Minibinder edits against an Enterococcaceae DUF3168 protein

The surface covered by the binder was a stretch of β-strands and adjoining loops on a DUF3168 domain-containing protein from Enterococcaceae. All structures and binding effects described here were computed, and none were measured.

Target sequence: MKDKLSEVYDSLIRNEYISSTTKITESDEYRIKFYEYPSTGDKAGPMITIRPLKAQNDAYHGSDKELSIQFWYQIDVEGTYRTTIKQIQSEIKKEMKKMGFAQSDGGLDEYFSDTKRYVDARRYTGNTTIYDTEY

Starting binder: NKLSFEEYKKIYQAYSKLVVELYQEAEETGDEEVRQLFKEADRQLNKAYHGYRVQYWLEQQAKNQ

Here is the predicted structure of the unmutated complex.
């Protein structure tokens, strides 16, 4: 069974701009992590964190009209160059839209002077049908 | 003046739960007062997230001296 979080990750690394800007030098890994970015993680370039805020299965609620599972993710892009951070999140939005997610309310778009880092954090919500949960 | 890493983390965890609950209620009811509560809780969540991340990095730097 393929979980949705892994599907999001895979979609992001298939995007050439996202993958090339987050690829860790001399590694098979990317600066793209689930839940939180670890303190031991690579910090040499843009960093992405994919954090599920909610995943609910409403399919068994007893209503035929609720044949879907709701997903709500926050995807943070953090780094030292504003234009790069904004472009990465723009590409993430395109990939999320292909997966059926729309940007929802909330998130963050700020510069943190204490660390000299930009953060563009956006939230994406989507549903899957009961057919999608079978695979 | 500033909170510790652990203090920010606790605030972040509390607001993370609240934000999810308020967002869901606002979407289900359409209640504008609830939506404003969500927006304020979301602001506090992001403020705590900033403090949590910043304070963590600063404490790691102090350990490496």
């Amino acid at each position: 069974m393929k979980d949705k979080l892994s599907e999001v990750y895979d979609s992001l690394i298939r995007n050439e701009y996202i993958s090339s800007t987050t690829k860790i030098t001399e590694s098979d890994e990317y600066r793209i992590k689930f839940y939180e970015y670890p303190s031991t993680g690579d910090k040499a370039g843009p960093m992405i964190t994919i954090r599920p805020l909610k995943a609910q299965n409403d399919a068994y609620h007893g209503s035929d009209k609720e044949l879907s599972i709701q997903f709500w993710y926050q995807i943070d892009v953090e780094g030292t160059y504003r234009t790069t951070i904004k472009q990465i999140q723009s590409e993430i939005k395109k990939e999320m839209k292909k997966m059926g997610f729309a940007q929802s309310d909330g998130g963050l778009d700020e510069y943190f002077s204490d660390t000299k880092r930009y953060v563009d954090a956006r939230r994406y919500t989507g549903n899957t049908t009961i057919y999608d949960t079978e695979y | 003046n500033k909170l510790s890493f652990e203090e920010y983390k606790k605030i972040y965890q509390a607001y993370s739960k609240l934000v999810v609950e308020l967002y869901q209620e606002a979407e289900e009811t359409g209640d504008e007062e609830v939506r404003q509560l969500f927006k304020e809780a979301d602001r506090q969540l992001n403020k705590a997230y900033h403090g949590y991340r910043v304070q963590y990095w600063l404490e790691q730097q102090a350990k490496n001296q």

The 65-residue starting binder, which had no reliably modelled position on the target, served as the first lead. Each trial edited the current lead and was compared with it.

Trial 1. For K2->H with N46->D, the prediction was weaker binding. The edits removed a firm positive charge from the binder's N-terminal loop and added a negative one to helix 2. Neither version docked convincingly, so no contact could explain the loss.

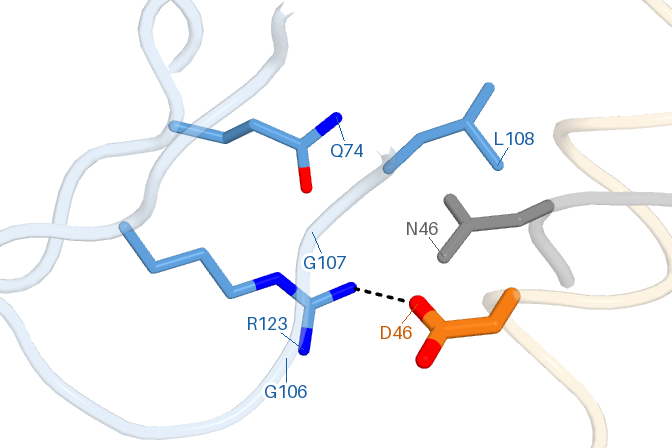
N46->D, with the old side chain gray, the new one orange and target Q74, G106, G107, L108 and R123 blue. In every panel, a dashed line is a polar contact in that particular model; some don't hold up in repeat predictions, and the text doesn't count them.

Trial 2. Introduced into the binder, F38->L and Y49->H gave a lower predicted affinity. Both replaced large aromatic side chains on helix 2 with smaller ones. The binder's placement stayed uncertain, and the loss could not be assigned to either edit.

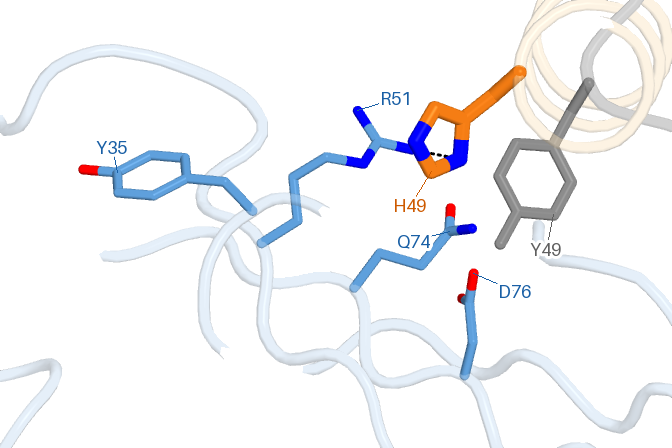
Y49->H, shown with target Y35, R51, Q74 and D76.

Trial 3. K2->R was predicted to leave complex formation about the same. It kept the positive charge in the N-terminal loop and brought no dependable binding mode, so it was not retained.

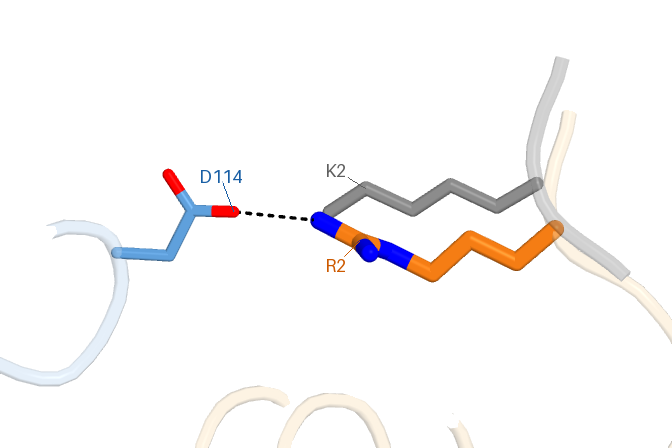
K2->R and target D114, with the old binder overlaid on the new pose.

Trial 4. With Y49->H alone, modelled binding was essentially unchanged, and the edit was dropped. Docking remained unresolved with the smaller ring on helix 2. This suggested that the loss in trial 2 came from F38->L or from the combination.

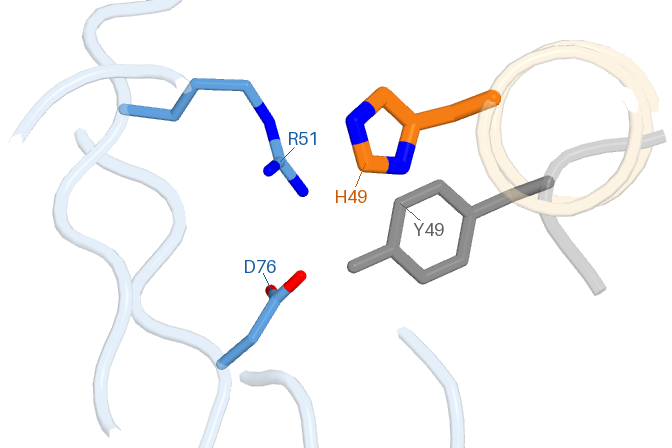
Y49->H, shown with target R51 and D76.

Trial 5. Together, R35->K and D42->E reduced the expected affinity. Both helix 2 edits preserved charge while altering side-chain shape and reach. Such differences can matter to a salt bridge, but there were no trustworthy contacts to check.

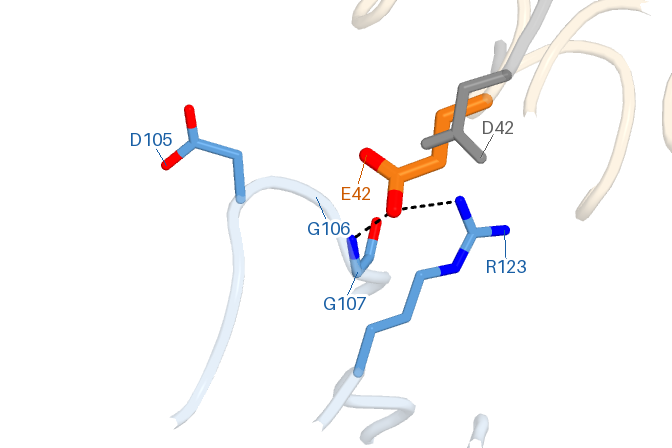
D42->E, shown with target D105, G106, G107 and R123.

Trial 6. D42->L with Y49->F likely left complex formation largely unaffected, according to the prediction. Removing a carboxylate and a hydroxyl made helix 2 more hydrophobic without settling the binder on the target. The pair was not kept.

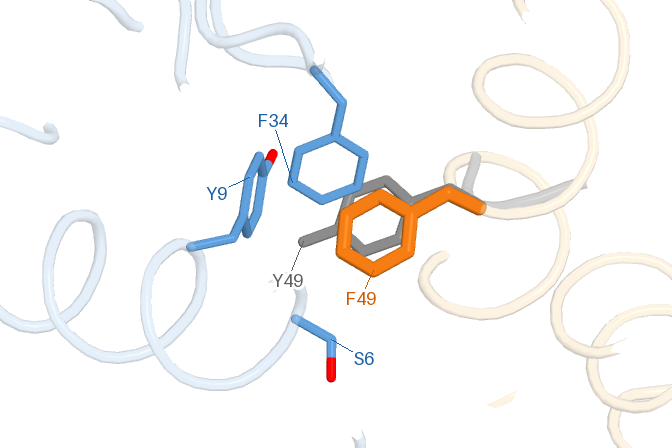
Y49->F and target S6, Y9 and F34, with the old binder overlaid on the new pose.

Trial 7. For K2->I with D42->M, computed binding weakened. Charged residues in the N-terminal loop and helix 2 became nonpolar. With the complex still poorly defined, the cause was unclear.

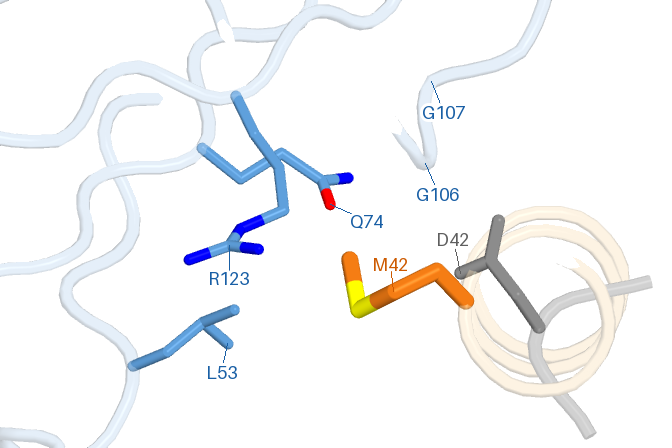
D42->M, shown with target L53, Q74, G106, G107 and R123.

Trial 8. Introducing F38->H and H50->F compromised the predicted affinity. The pair effectively swapped a nonpolar ring and a polar one along helix 2. No credible arrangement emerged to show which change mattered.

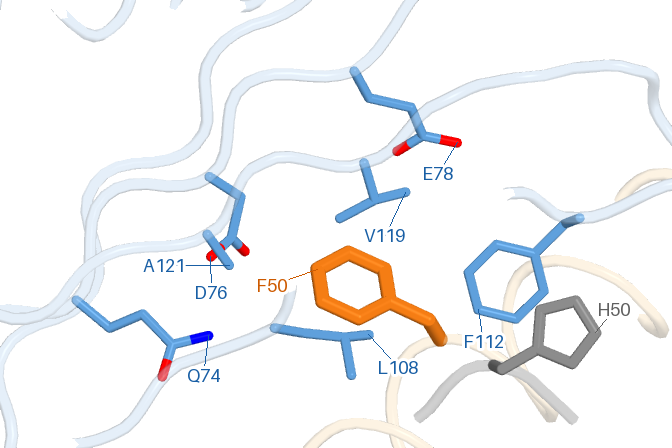
H50->F, shown with target Q74, D76, E78, L108, F112, V119 and A121.

Trial 9. H50->P was expected to disfavor complex formation. Proline lacks a backbone amide hydrogen and may have disturbed helix 2, besides removing histidine's polar ring. The docking was too uncertain to confirm either explanation.

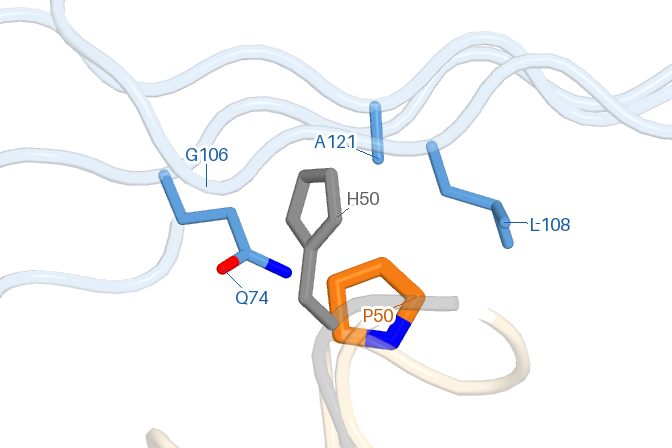
H50->P and target Q74, G106, L108 and A121, with the old binder overlaid on the new pose.

Trial 10. With V19->A and R53->E, the binding prediction worsened. One edit trimmed a hydrophobic side chain on helix 1, and the other reversed a charge on helix 2. Neither could be tied to a reliable target contact.

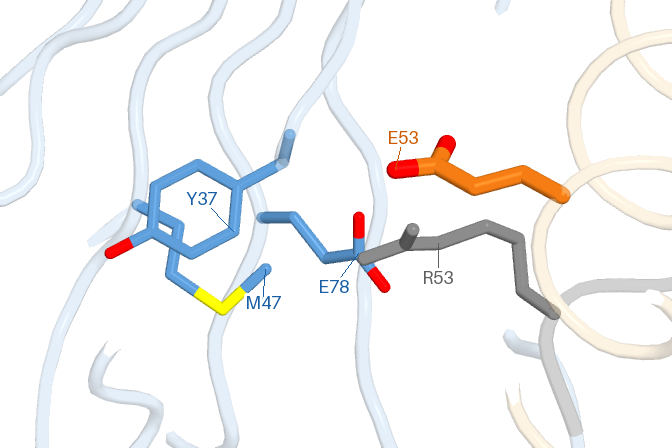
R53->E, shown with target Y37, M47 and E78.

Trial 11. The binder carrying Y49->K and V54->S had a lower modelled affinity. Helix 2 traded an aromatic ring and a small hydrophobic group for a charge and a hydroxyl. Lost packing surface was a possible cause, though the interface remained undefined.

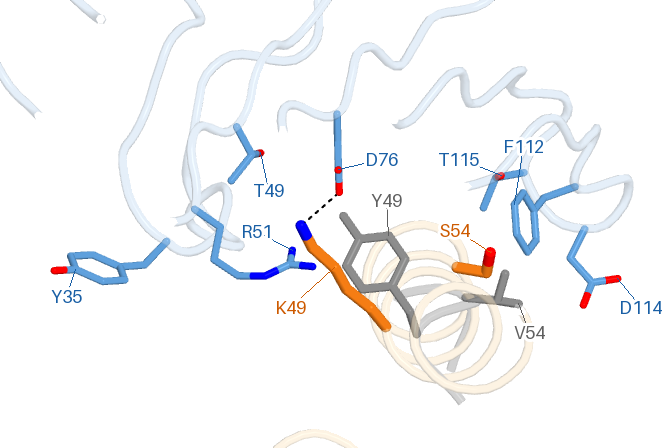
Y49->K and V54->S, shown with target Y35, T49, R51, D76, F112, D114 and T115.

Trial 12. Y52->D with R53->M likely disfavored complex formation in the computed comparison. These neighbouring edits removed a ring and made helix 2 more negative. Again, no secure placement was available to explain the result.

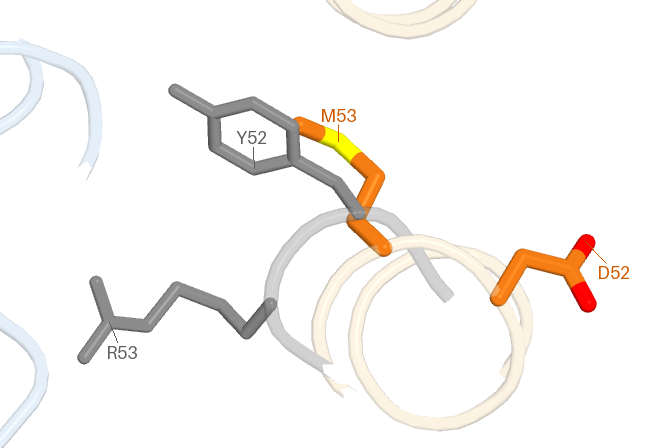
R53->M and Y52->D, with the old binder overlaid on the new pose and no target residue near enough to draw.

Trial 13. For V20->L with D42->Q, predicted binding declined. Helix 1 gained a little bulk and helix 2 lost a negative charge. The binder's position was still ambiguous, and the starting design remained the current lead.

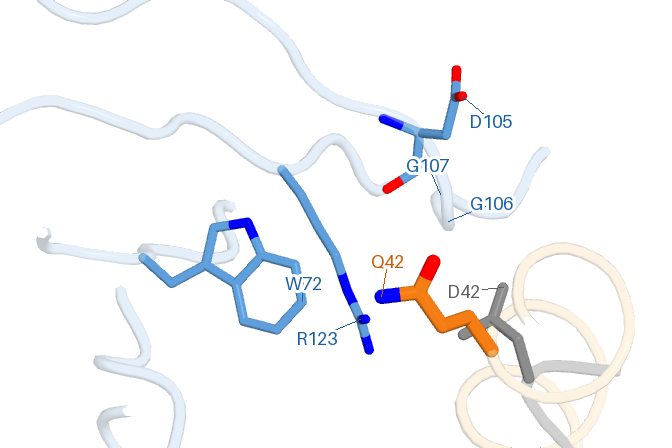
D42->Q, shown with target W72, D105, G106, G107 and R123.

Trial 14. Introduced together, K17->P and N46->L greatly improved the predicted affinity, and this design became the current lead. Where no dependable contacts had been seen before, binder L46 on helix 2 now packed against target G107 and L108. Glycine leaves room for close approach and leucine offers a nonpolar partner, so this patch plausibly suited leucine better than a polar amide. Binder P17 on helix 1 made no consistent target contact, but could have acted by reshaping the helix. Neither edit was tested alone, so the gain belonged to the pair.

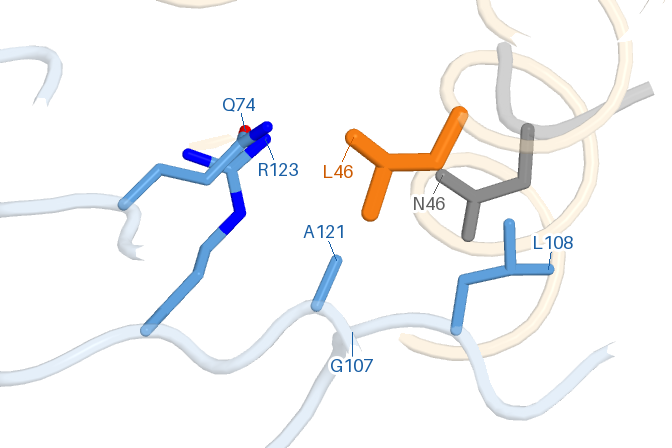
N46->L, shown with target Q74, G107, L108, A121 and R123.

Trial 15. Q24->K with H50->Y was predicted to strongly favor complex formation, and both edits were carried forward. On helix 2, binder H50 had hydrogen-bonded to target D76 and packed against target D76, L108, F112 and V119. Y50 kept all of this except the L108 contact and added a hydrogen bond to target R51. Tyrosine seemed well suited to this mixed patch, with a ring for the nonpolar residues and a hydroxyl for the charged ones. Nearby, binder Y49 gained packing and a hydrogen bond with target R51, while binder L46 gained packing with target Q74. On helix 1, binder Q24 had only grazed target N57 and W72, and K24 similarly brushed target Q56 and D58. The contacts pointed toward position 50, but the two edits were not separated.

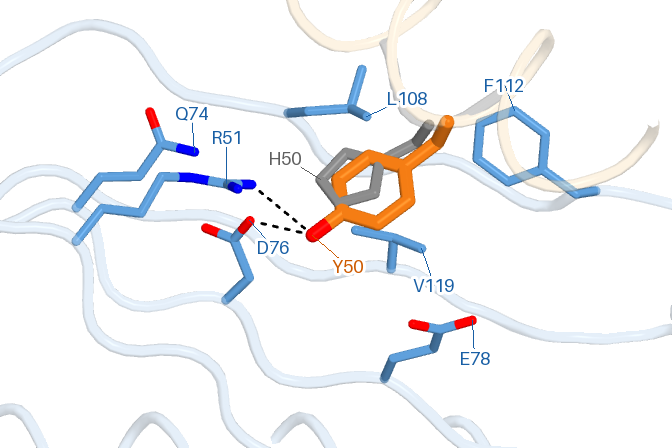
H50->Y, shown with target R51, Q74, D76, E78, L108, F112 and V119.

Trial 16. With Y23->Q, modelled binding improved, and the edit joined the current lead. Binder Y23 on helix 1 had rested against target W72 and S104. Q23 still packed on W72 and now formed hydrogen bonds to target S104 and R123. A flexible amide, able to both donate and accept hydrogen bonds, probably fitted this polar edge better than a bulky ring. The gain came even though binder R53 moved close to the like-charged target R117.

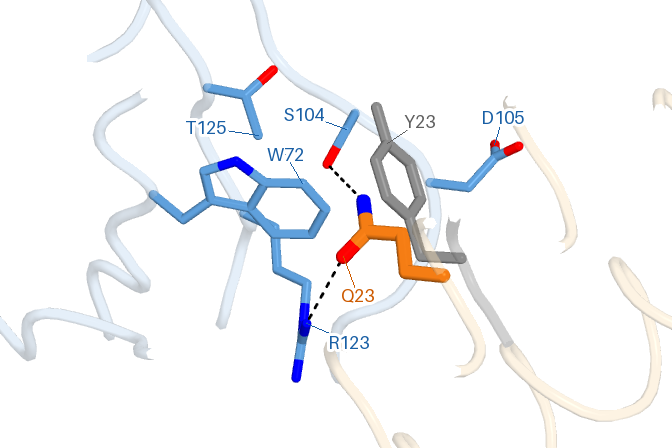
Y23->Q, shown with target W72, S104, D105, R123 and T125.

Trial 17. Introduced into the binder, K9->R and R35->Q sharply lowered the predicted affinity, and both were discarded. On helix 1, binder R9 preserved the salt bridge that K9 had made with target E36 and also packed against that residue. On helix 2, the salt bridge from binder R35 to target D105 gave way to a hydrogen bond from neutral Q35. A new salt bridge between binder E21 and target K54 did not make up the difference. Losing the charge pair at D105 was the likelier cause, although the paired edits left this unproven.

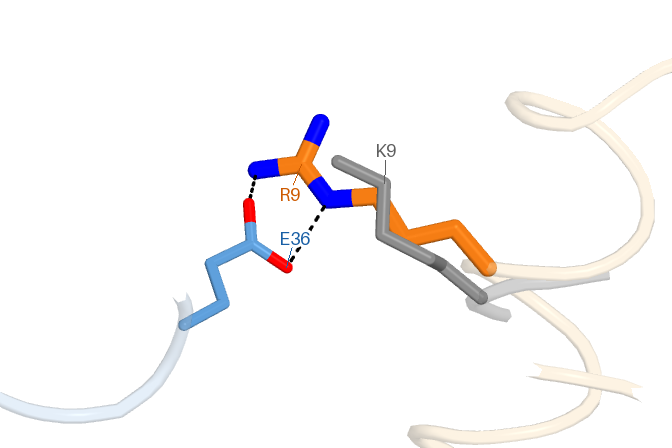
K9->R, shown with target E36.

The best design overall came from trial 16 and carried K17->P, Y23->Q, Q24->K, N46->L and H50->Y. It had a confidently modelled interface and was predicted to bind far better than the start.

Final binder: NKLSFEEYKKIYQAYSPLVVELQKEAEETGDEEVRQLFKEADRQLLKAYYGYRVQYWLEQQAKNQ

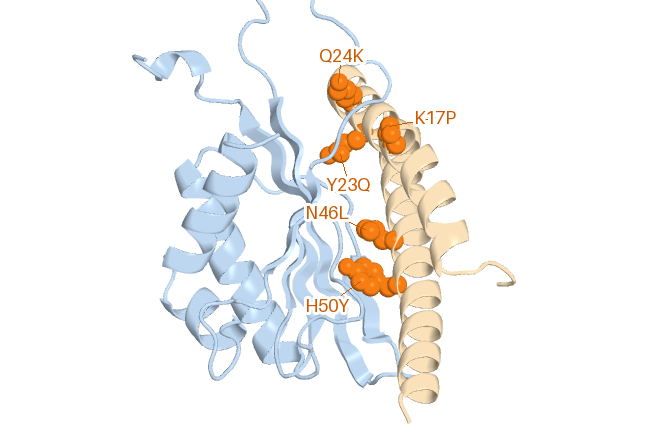
The final complex, with the target pale blue, the binder pale orange and side chains that differ from the start as orange spheres.

The predictions favored a nonpolar core on helix 2 with polar groups around it. Binder position 46 suited leucine, packed against target Q74, G107 and L108. Position 50 suited tyrosine, which lay on target F112 and V119 and hydrogen-bonded to target D76. Further along, binder Y49 packed on target R51, binder V54 on target F112 and T115, and binder W57 on target Y37, S39, K43 and M47. On helix 1, binder V20, Q23 and K24 gathered around target W72, and binder P17 now touched target K54. Glutamine at 23, bonding to target S104 and R123, was the only improvement isolated to a single edit.

The favored design also met the target's charges with opposite ones. Binder K9, R35, K47 and R53 paired with target E36, D105, E110 and E78, respectively. Binder D42 paired with target R123 and hydrogen-bonded to the backbone of target G107, while binder F38 packed on target D105, G106 and R123.

The predictions argued against proline at binder position 50 and favored glutamine over tyrosine at 23. More tentatively, since the evidence came from paired edits, they discouraged neutralizing binder R35 or replacing binder F38, R53 or V54. No design altering binder D42 was predicted to improve binding, but those were all tested before the interface had taken a definite shape.